Editing a minibinder against general stress protein 26

The target is general stress protein 26 from Micromonospora, possibly just one domain of it. The binder is an 89-residue miniprotein.

Target sequence: MSSDRPRSDDVRRRVTELVRAARTCVLTTFGLDGRLVGRPMLLQQAEFDGDLWFFAYADSTKVRQIRVNPEVNAAFPDHGNQAWVSLSGTAQEAYDPERARRLWSPPLWIWFPDGPATSGLTLLRVRVSSAVHWDAPGGSRLDLLDPARGKVPERPPRPARNREVRF

Starting binder: MEKFEKIDPEIVKGKEAELIDEVTVTTPNGLQVIFILLIKMEDYPVLVIKLYINGELISEAPLKISEDVSEEDRKELIEESKLLLSIDF

Folding the sequences together gives this model.
């Protein structure tokens, strides 16, 4: 028995950390004309468990688009940490009154005046099937550019390969 | 225990309010403006958030600030309210 964790568990943990740190993403859907369309969305949960949850208006363009083609991508940039996550999966309307109450936060009263039971409110569930993340520690790159230490390569090192995990 | 509870707008009707912040965002649905106001009542403070779209008042959310709310909690709520101006619901 190995004392090390499996590699897929490490990647899942890192994706979870990055998604938890993010507050917004760009959610990309297929438009009815076949073009990709993105917009800012707010993730409604603190812990990533393989699903993403978003409040939305049920008659919005993005919801009409996912009814036709549920394939989506959610991109979570974290420019402050030079880290990014790209999550691919399928979206569906999954309104449930108990979940809407659990996911509710007070600023949403501005947009949904009757609270979690507001007429026309829905929840979008994105079941994530794969994730890719990019982490670029600055120390490794600075070591490359420090010729006083005798570490100048004949050509630049290749960037760290991203990792993909299935859910 | 709710840190911020929506209360009846009639409770704060006519009360003097301090403007805390004003933020504007242009979106595909129009010009969105949020006003964040503080009302200091005898029993508890109330944060009032007002949303205007293209000059029209769309929504008003008076939120009672509970006794266990820290300064950092209040700042976080204000920043979240401003963040929502950019969200496409």
């Amino acid at each position: 028995m190995s004392s090390d964790r499996p590699r897929s568990d490490d990647v899942r943990r890192r994706v979870t950390e990055l998604v938890r740190a993010a507050r917004t993403c760009v959610l990309t859907t297929f438009g009815l004309d076949g073009r990709l369309v993105g917009r800012p969305m707010l993730l409604q949960q603190a812990e990533f468990d393989g699903d993403l949850w978003f409040f939305a208006y049920a008659d919005s363009t993005k919801v009409r688009q996912i009814r036709v083609n549920p394939e989506v991508n959610a991109a979570f940039p974290d420019h402050g940490n030079q880290a990014w996550v790209s999550l691919s999966g399928t979206a569906q309307e999954a309104y449930d009154p108990e979940r809407a109450r659990r996911l509710w936060s007070p600023p949403l009263w501005i947009w949904f005046p009757d609270g979690p039971a507001t007429s026309g409110l829905t929840l979008l569930r994105v079941r994530v099937s794969s994730a890719v993340h990019w982490d670029a520690p600055g120390g490794s790159r600075l070591d490359l550019l420090d010729p006083a230490r005798g570490k100048v390569p004949e050509r630049p090192p290749r960037p760290a390969r991203n990792r993909e995990v299935r859910f | 225990m709710e840190k911020f509870e929506k209360i009846d707008p009639e409770i704060v009707k006519g009360k003097e309010a301090e403007l805390i912040d004003e933020v504007t965002v242009t979106t595909p649905n129009g010009l969105q403006v949020i006003f964040i106001l503080l009302i200091k009542m005898e029993d508890y403070p109330v944060l009032v958030i007002k949303l205007y779209i293209n000059g029209e008042l769309i929504s008003e959310a008076p939120l009672k600030i509970s006794e266990d709310v820290s300064e950092e909690d209040r700042k976080e709520l204000i920043e979240e309210s401003k963040l929502l101006l950019s969200i496409d619901f």

The site combines the target's helical stretch P106 to W111, flanked by S105, F112 and P113, with strand residues T24, R39 to L42, and F55 to Y57. Target R23, S60 and K62 lie alongside. All structures and outcomes here are computed, not measured. Each trial edits the running best, initially the starting binder.

Trial 1. The edits are F4Y+L51G+L63E. Binder F4 and L63 rest on target P106, and binder L51 on target I110 and W111. The combination yields a binder predicted to grip far less firmly than the running best. No reliable pose emerges, so there are no new contacts to read. Removing one leucine side chain and swapping another for a charge plausibly spoils the nonpolar face covering the target helix.

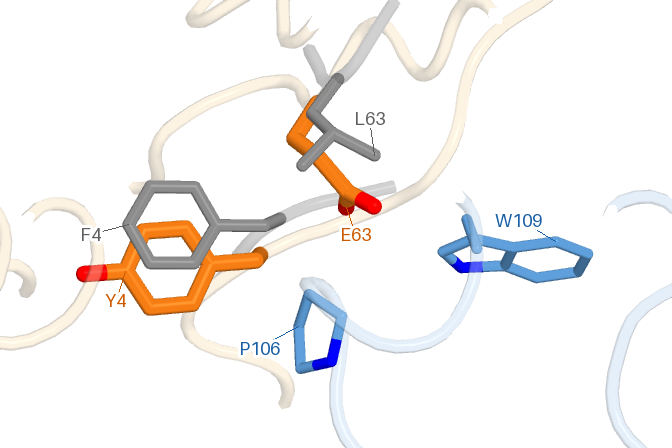
Binder edits L63E and F4Y near target P106 and W109, with old side chains gray, new ones orange and target residues blue. Each close-up shows one of several predicted models, with close polar atoms joined by dashes; the text goes by what most predictions agree on, which may be fewer bonds.

Trial 2. In I34L+I39E+I87F, only binder I87 has steady contacts, lying against target P40, M41 and L42. Relative to the running best, predicted binding deteriorates sharply. F87 keeps those partners and adds target T24, but binder L83 loses T24 and binder D88 loses its backbone hydrogen bond to target K62. The ring may crowd its neighbors, or the glutamate may unsettle the binder's fold.

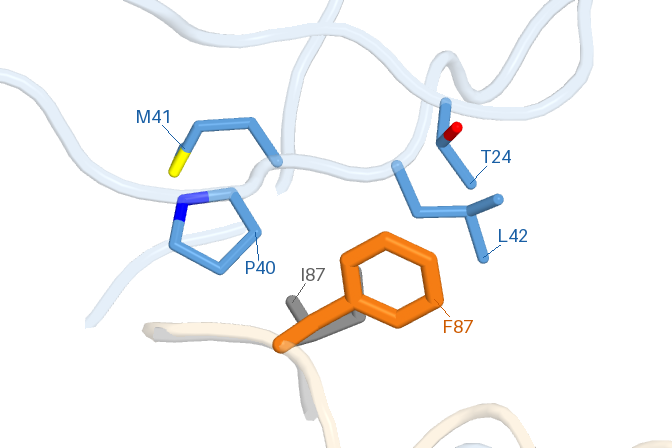
Binder I87F beside target T24, P40, M41 and L42.

Trial 3. Next comes L51K+S59Q+S81G. Binder L51 covers target I110 and W111, binder S59 touches I110 and hydrogen-bonds to its backbone, and binder S81 grazes target P107 and I110. Grafting these onto the running best loosens its predicted grip. K51 only brushes W111, Q59 moves to target P113, and G81 forms a backbone hydrogen bond to W111. Contacts around target W109 also rearrange. Uncovering the hydrophobic I110 probably costs more than the new contacts repay.

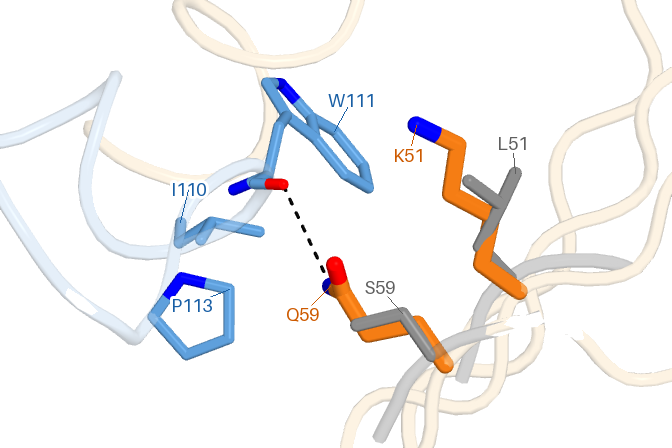
Binder S59Q and L51K near target I110, W111 and P113, with the old binder laid onto the new pose.

Trial 4. Consider F4M+E80W. Binder F4 touches target P106, while binder E80 forms a salt bridge with target R23 and leans on P107. Once modeled, the pair appears to impair binding severely. M4 still reaches P106, and W80 lies against target R23 and L42. Losing the charge pair is a likely cause, though methionine may also suit proline less than an aromatic ring does.

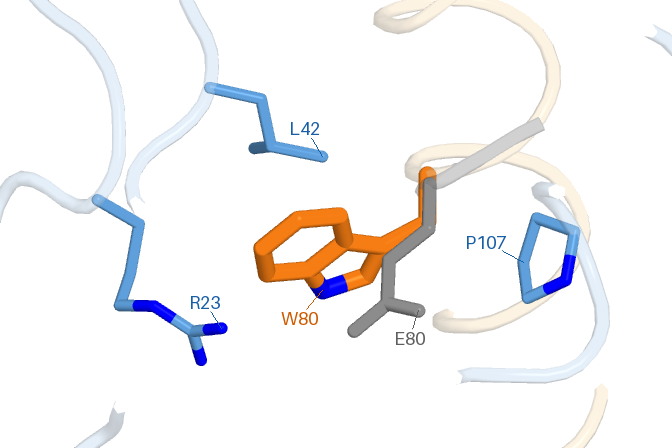
Binder E80W with target R23, L42 and P107.

Trial 5. L83V+I87L alters binder L83, which sits on target T24, and binder I87, on target P40, M41 and L42. What this does to predicted binding is weaken it. The shorter V83 hardly reaches T24. L87 keeps its partners, yet binder D88 again loses its backbone hydrogen bond to target K62. Side-chain shape seems to matter here, beyond simple hydrophobicity.

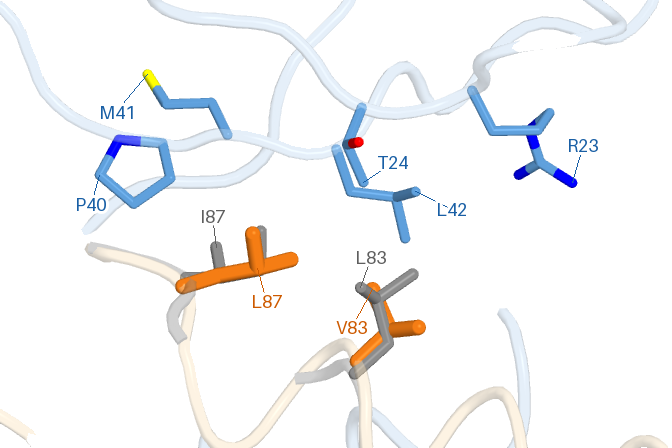
Binder I87L and L83V near target R23, T24, P40, M41 and L42.

Trial 6. The pair is L63F+F89V. Binder L63 touches target P106. Binder F89, the last residue, nestles among target F55, Y57, L108, W111 and F112, its backbone hydrogen-bonding to Y57 and K62. The resulting binder is expected to hold less firmly than the running best. F63 adds target W109. V89 keeps its backbone bonds but loses F55 and L108, and binder D88's backbone bond to K62 goes too. Valine probably underfills this aromatic pocket, although L63F may contribute.

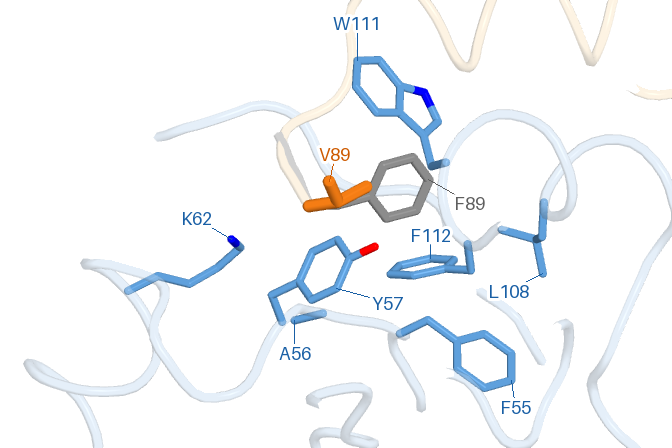
Binder F89V among target F55, A56, Y57, K62, L108, W111 and F112.

Trial 7. L51Q+L63E+I87W changes the binder residues resting on target I110 and W111, on P106, and on P40 to L42, respectively. Against the running best, computed binding falls steeply. The binder finds no dependable pose. As in trial 1, both leucines are replaced, suggesting that the target helix needs nonpolar cover, though the bulky tryptophan could also be responsible.

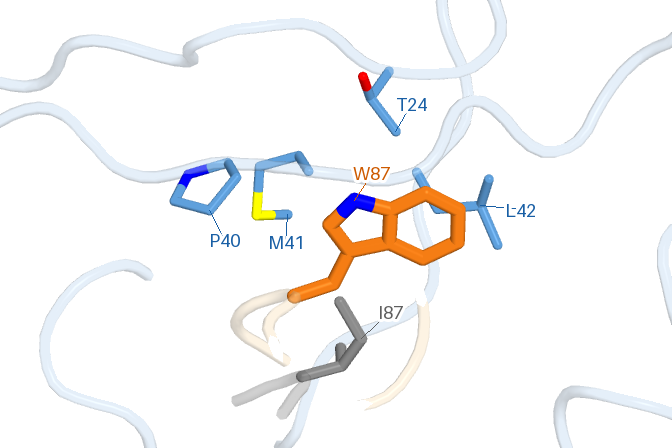
Binder I87W with target T24, P40, M41 and L42.

Trial 8. In A61Y+I87L, binder A61 starts on target W109 and binder I87 on target P40, M41 and L42. Adding these to the running best slackens its modeled grip. Y61 touches target W109, I110 and P113 and hydrogen-bonds to the backbones of W109 and P113. L87 trades M41 for T24, and binder D88 loses its backbone bond to target K62. That bond vanishes in both I87L trials, hinting that isoleucine helps position the tail. Tyrosine's own effect remains unknown.

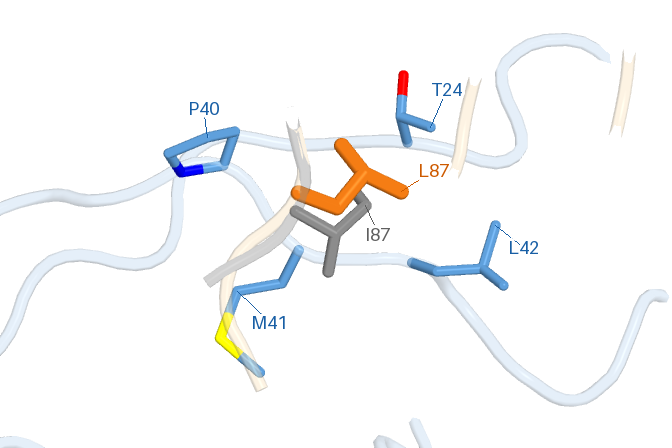
Binder I87L against target T24, P40, M41 and L42.

Trial 9. With Y52F+S86P, binder Y52 has no steady target contact and binder S86 only skims target P40. In the model, the pair appears to enhance binding, and it becomes the running best. Both positions keep the same minimal contact, so their contacts don't explain the gain. Proline may stiffen the tail in its bound shape, or phenylalanine may suit the fold better.

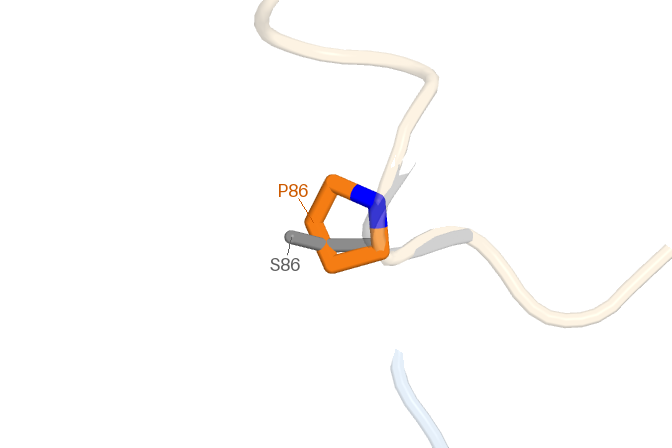
Binder S86P, with no target residue close enough to draw.

Trial 10. Now take I34L+K40Q+L84M. Binder I34 and K40 lack steady target contacts, while binder L84 currently touches target L42, P107 and L108. The predicted effect on binding is to strengthen it, and all three edits carry forward. M84 keeps those partners and reaches target W111, as leucine did in the starting design, while binder K6 loses its hydrogen bond to target P113. Flexible methionine may fit this hydrophobic patch better, but the credit cannot be separated from the other edits.

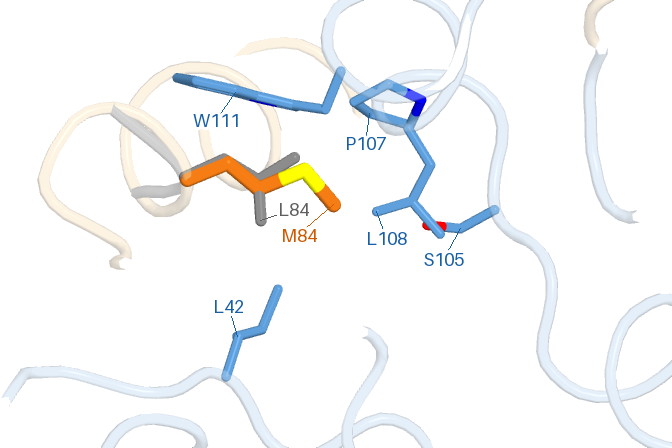
Binder L84M with target L42, S105, P107, L108 and W111.

Trial 11. L37F+F89W enlarges binder L37, which has no steady target contact, and binder F89, in the pocket of target F55, Y57, L108, W111 and F112. This yields a binder predicted to grip much less firmly than the running best. The pose shifts, W89 leaves the pocket and merely grazes target V37, and binder M84 loses target L42. Either larger ring might drive the rearrangement.

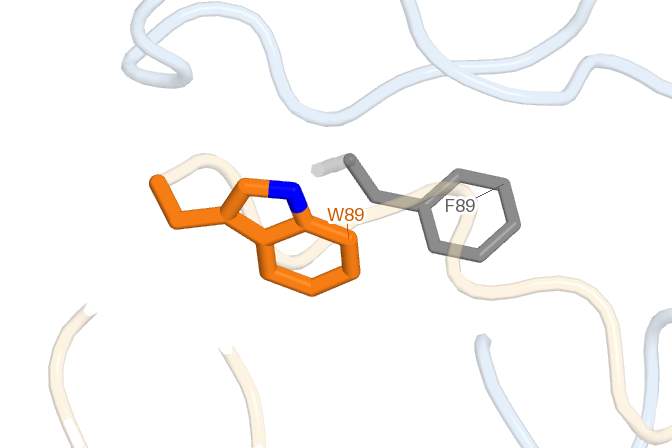
Binder F89W with the old binder laid onto the new pose and no target residue close enough to draw.

Trial 12. I39V+F89W pairs the same pocket edit with one at binder I39, which has no steady target contact. Relative to the running best, predicted binding persists about unchanged, so neither edit is kept. W89 retains the backbone bonds and touches target L42, F55, L108, W111 and F112, while binder L85 gains W111. Tryptophan can apparently fit, which casts suspicion on L37F in trial 11.

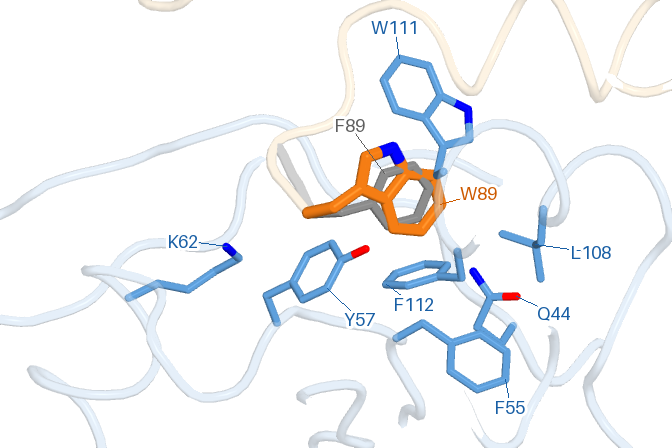
Binder F89W among target Q44, F55, Y57, K62, L108, W111 and F112.

Trial 13. In K75Q+F89W, binder K75 makes no steady target contact and binder F89 occupies the aromatic pocket. Grafting these onto the running best leaves its computed grip roughly as it was, and neither is adopted. W89 sits as in trial 12, and Q75 stays off the interface. The larger ring seems to add little.

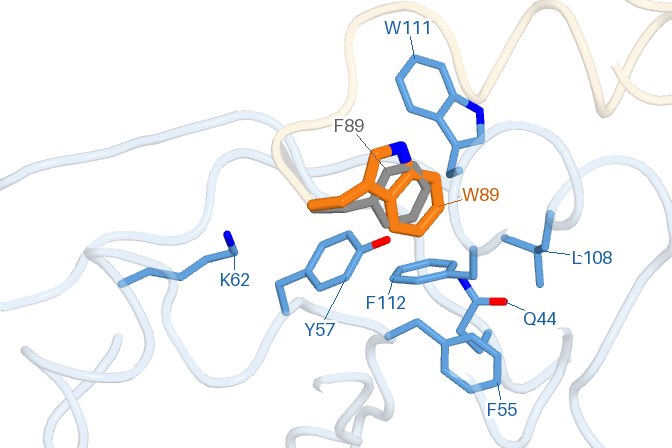
Binder F89W beside target Q44, F55, Y57, K62, L108, W111 and F112.

Trial 14. I39V+R74I+F89W changes the pocket-filling binder F89 plus binder I39 and R74, both without steady target contacts. The modeled set appears to leave binding essentially unaffected, and the running best stands. W89 reproduces phenylalanine's contacts, while binder I49 gains target P107 and binder L85 gains W111. Phenylalanine probably already fills the pocket adequately.

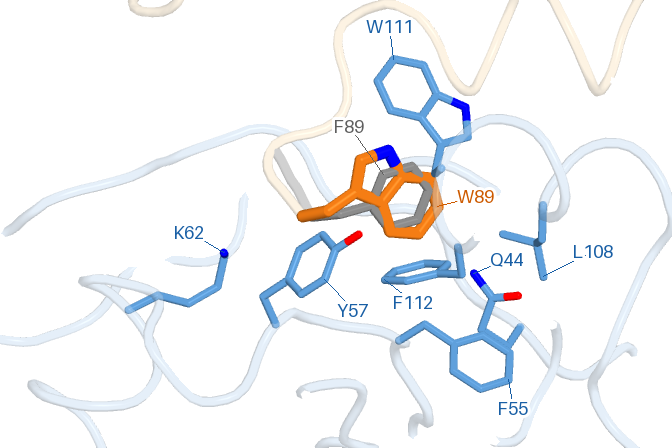
Binder F89W surrounded by target Q44, F55, Y57, K62, L108, W111 and F112.

Trial 15. In I49V+L51K, binder I49 and L51 both touch target I110, and L51 also meets W111. What the pair does to expected binding is weaken it. Both new residues keep those contacts, and binder K6 regains its hydrogen bond to target P113. Contacts alone don't explain the drop, but a smaller valine and a charged lysine plausibly cover this greasy surface less well.

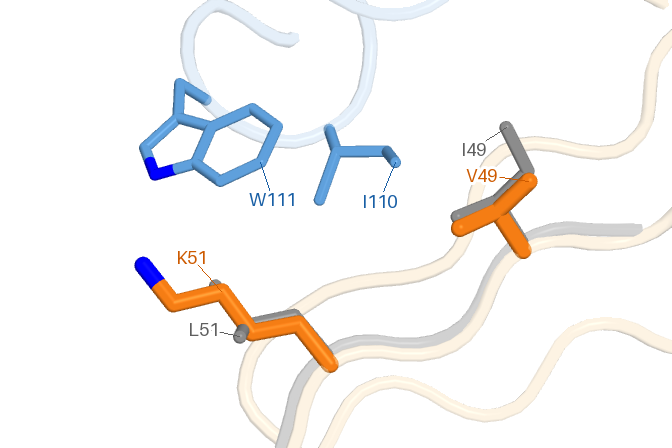
Binder L51K and I49V against target I110 and W111.

The overall best comes from trial 10 and carries I34L+K40Q+Y52F+L84M+S86P. It is predicted to bind far better than the start, with a confidently modeled interface.

Final binder: MEKFEKIDPEIVKGKEAELIDEVTVTTPNGLQVLFILLIQMEDYPVLVIKLFINGELISEAPLKISEDVSEEDRKELIEESKLMLPIDF

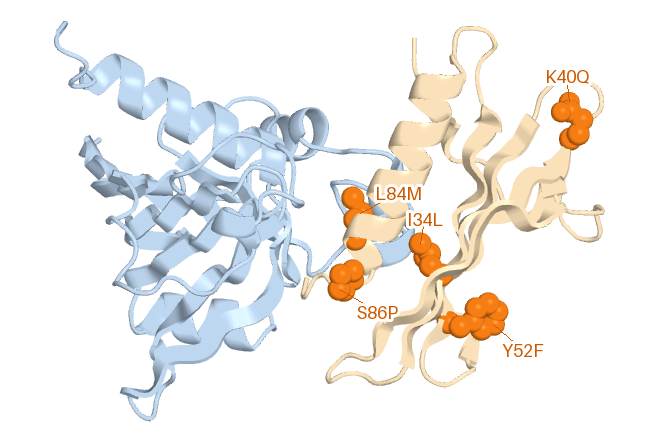
The final complex, with the target pale blue, the binder pale orange and side chains that differ from the start as orange spheres.

For this target, the predictions favor nonpolar cover of its P106 to W111 helix, supplied by binder F4, I49, L51, L63, L77 and M84, with binder S59 hydrogen-bonding to the target's I110 backbone. On the binder's helix, they favor an acid at 80 facing target R23 and leucine at 83 against T24. In the tail, they favor isoleucine at 87 on target P40 to L42, and phenylalanine or tryptophan at 89 in the aromatic pocket. The untested binder D88 pairs with target K62 and bonds to the P40 backbone. Binder F52 and P86 are worth keeping together.

Since every trial combines edits, the cautions are inferences. The predictions argue against glycine or polar residues at binder 51, glutamate at 63, losing the acid at 80, replacing I87, shrinking 83 or 89, and disturbing the binder's sheet with L37F or I39E.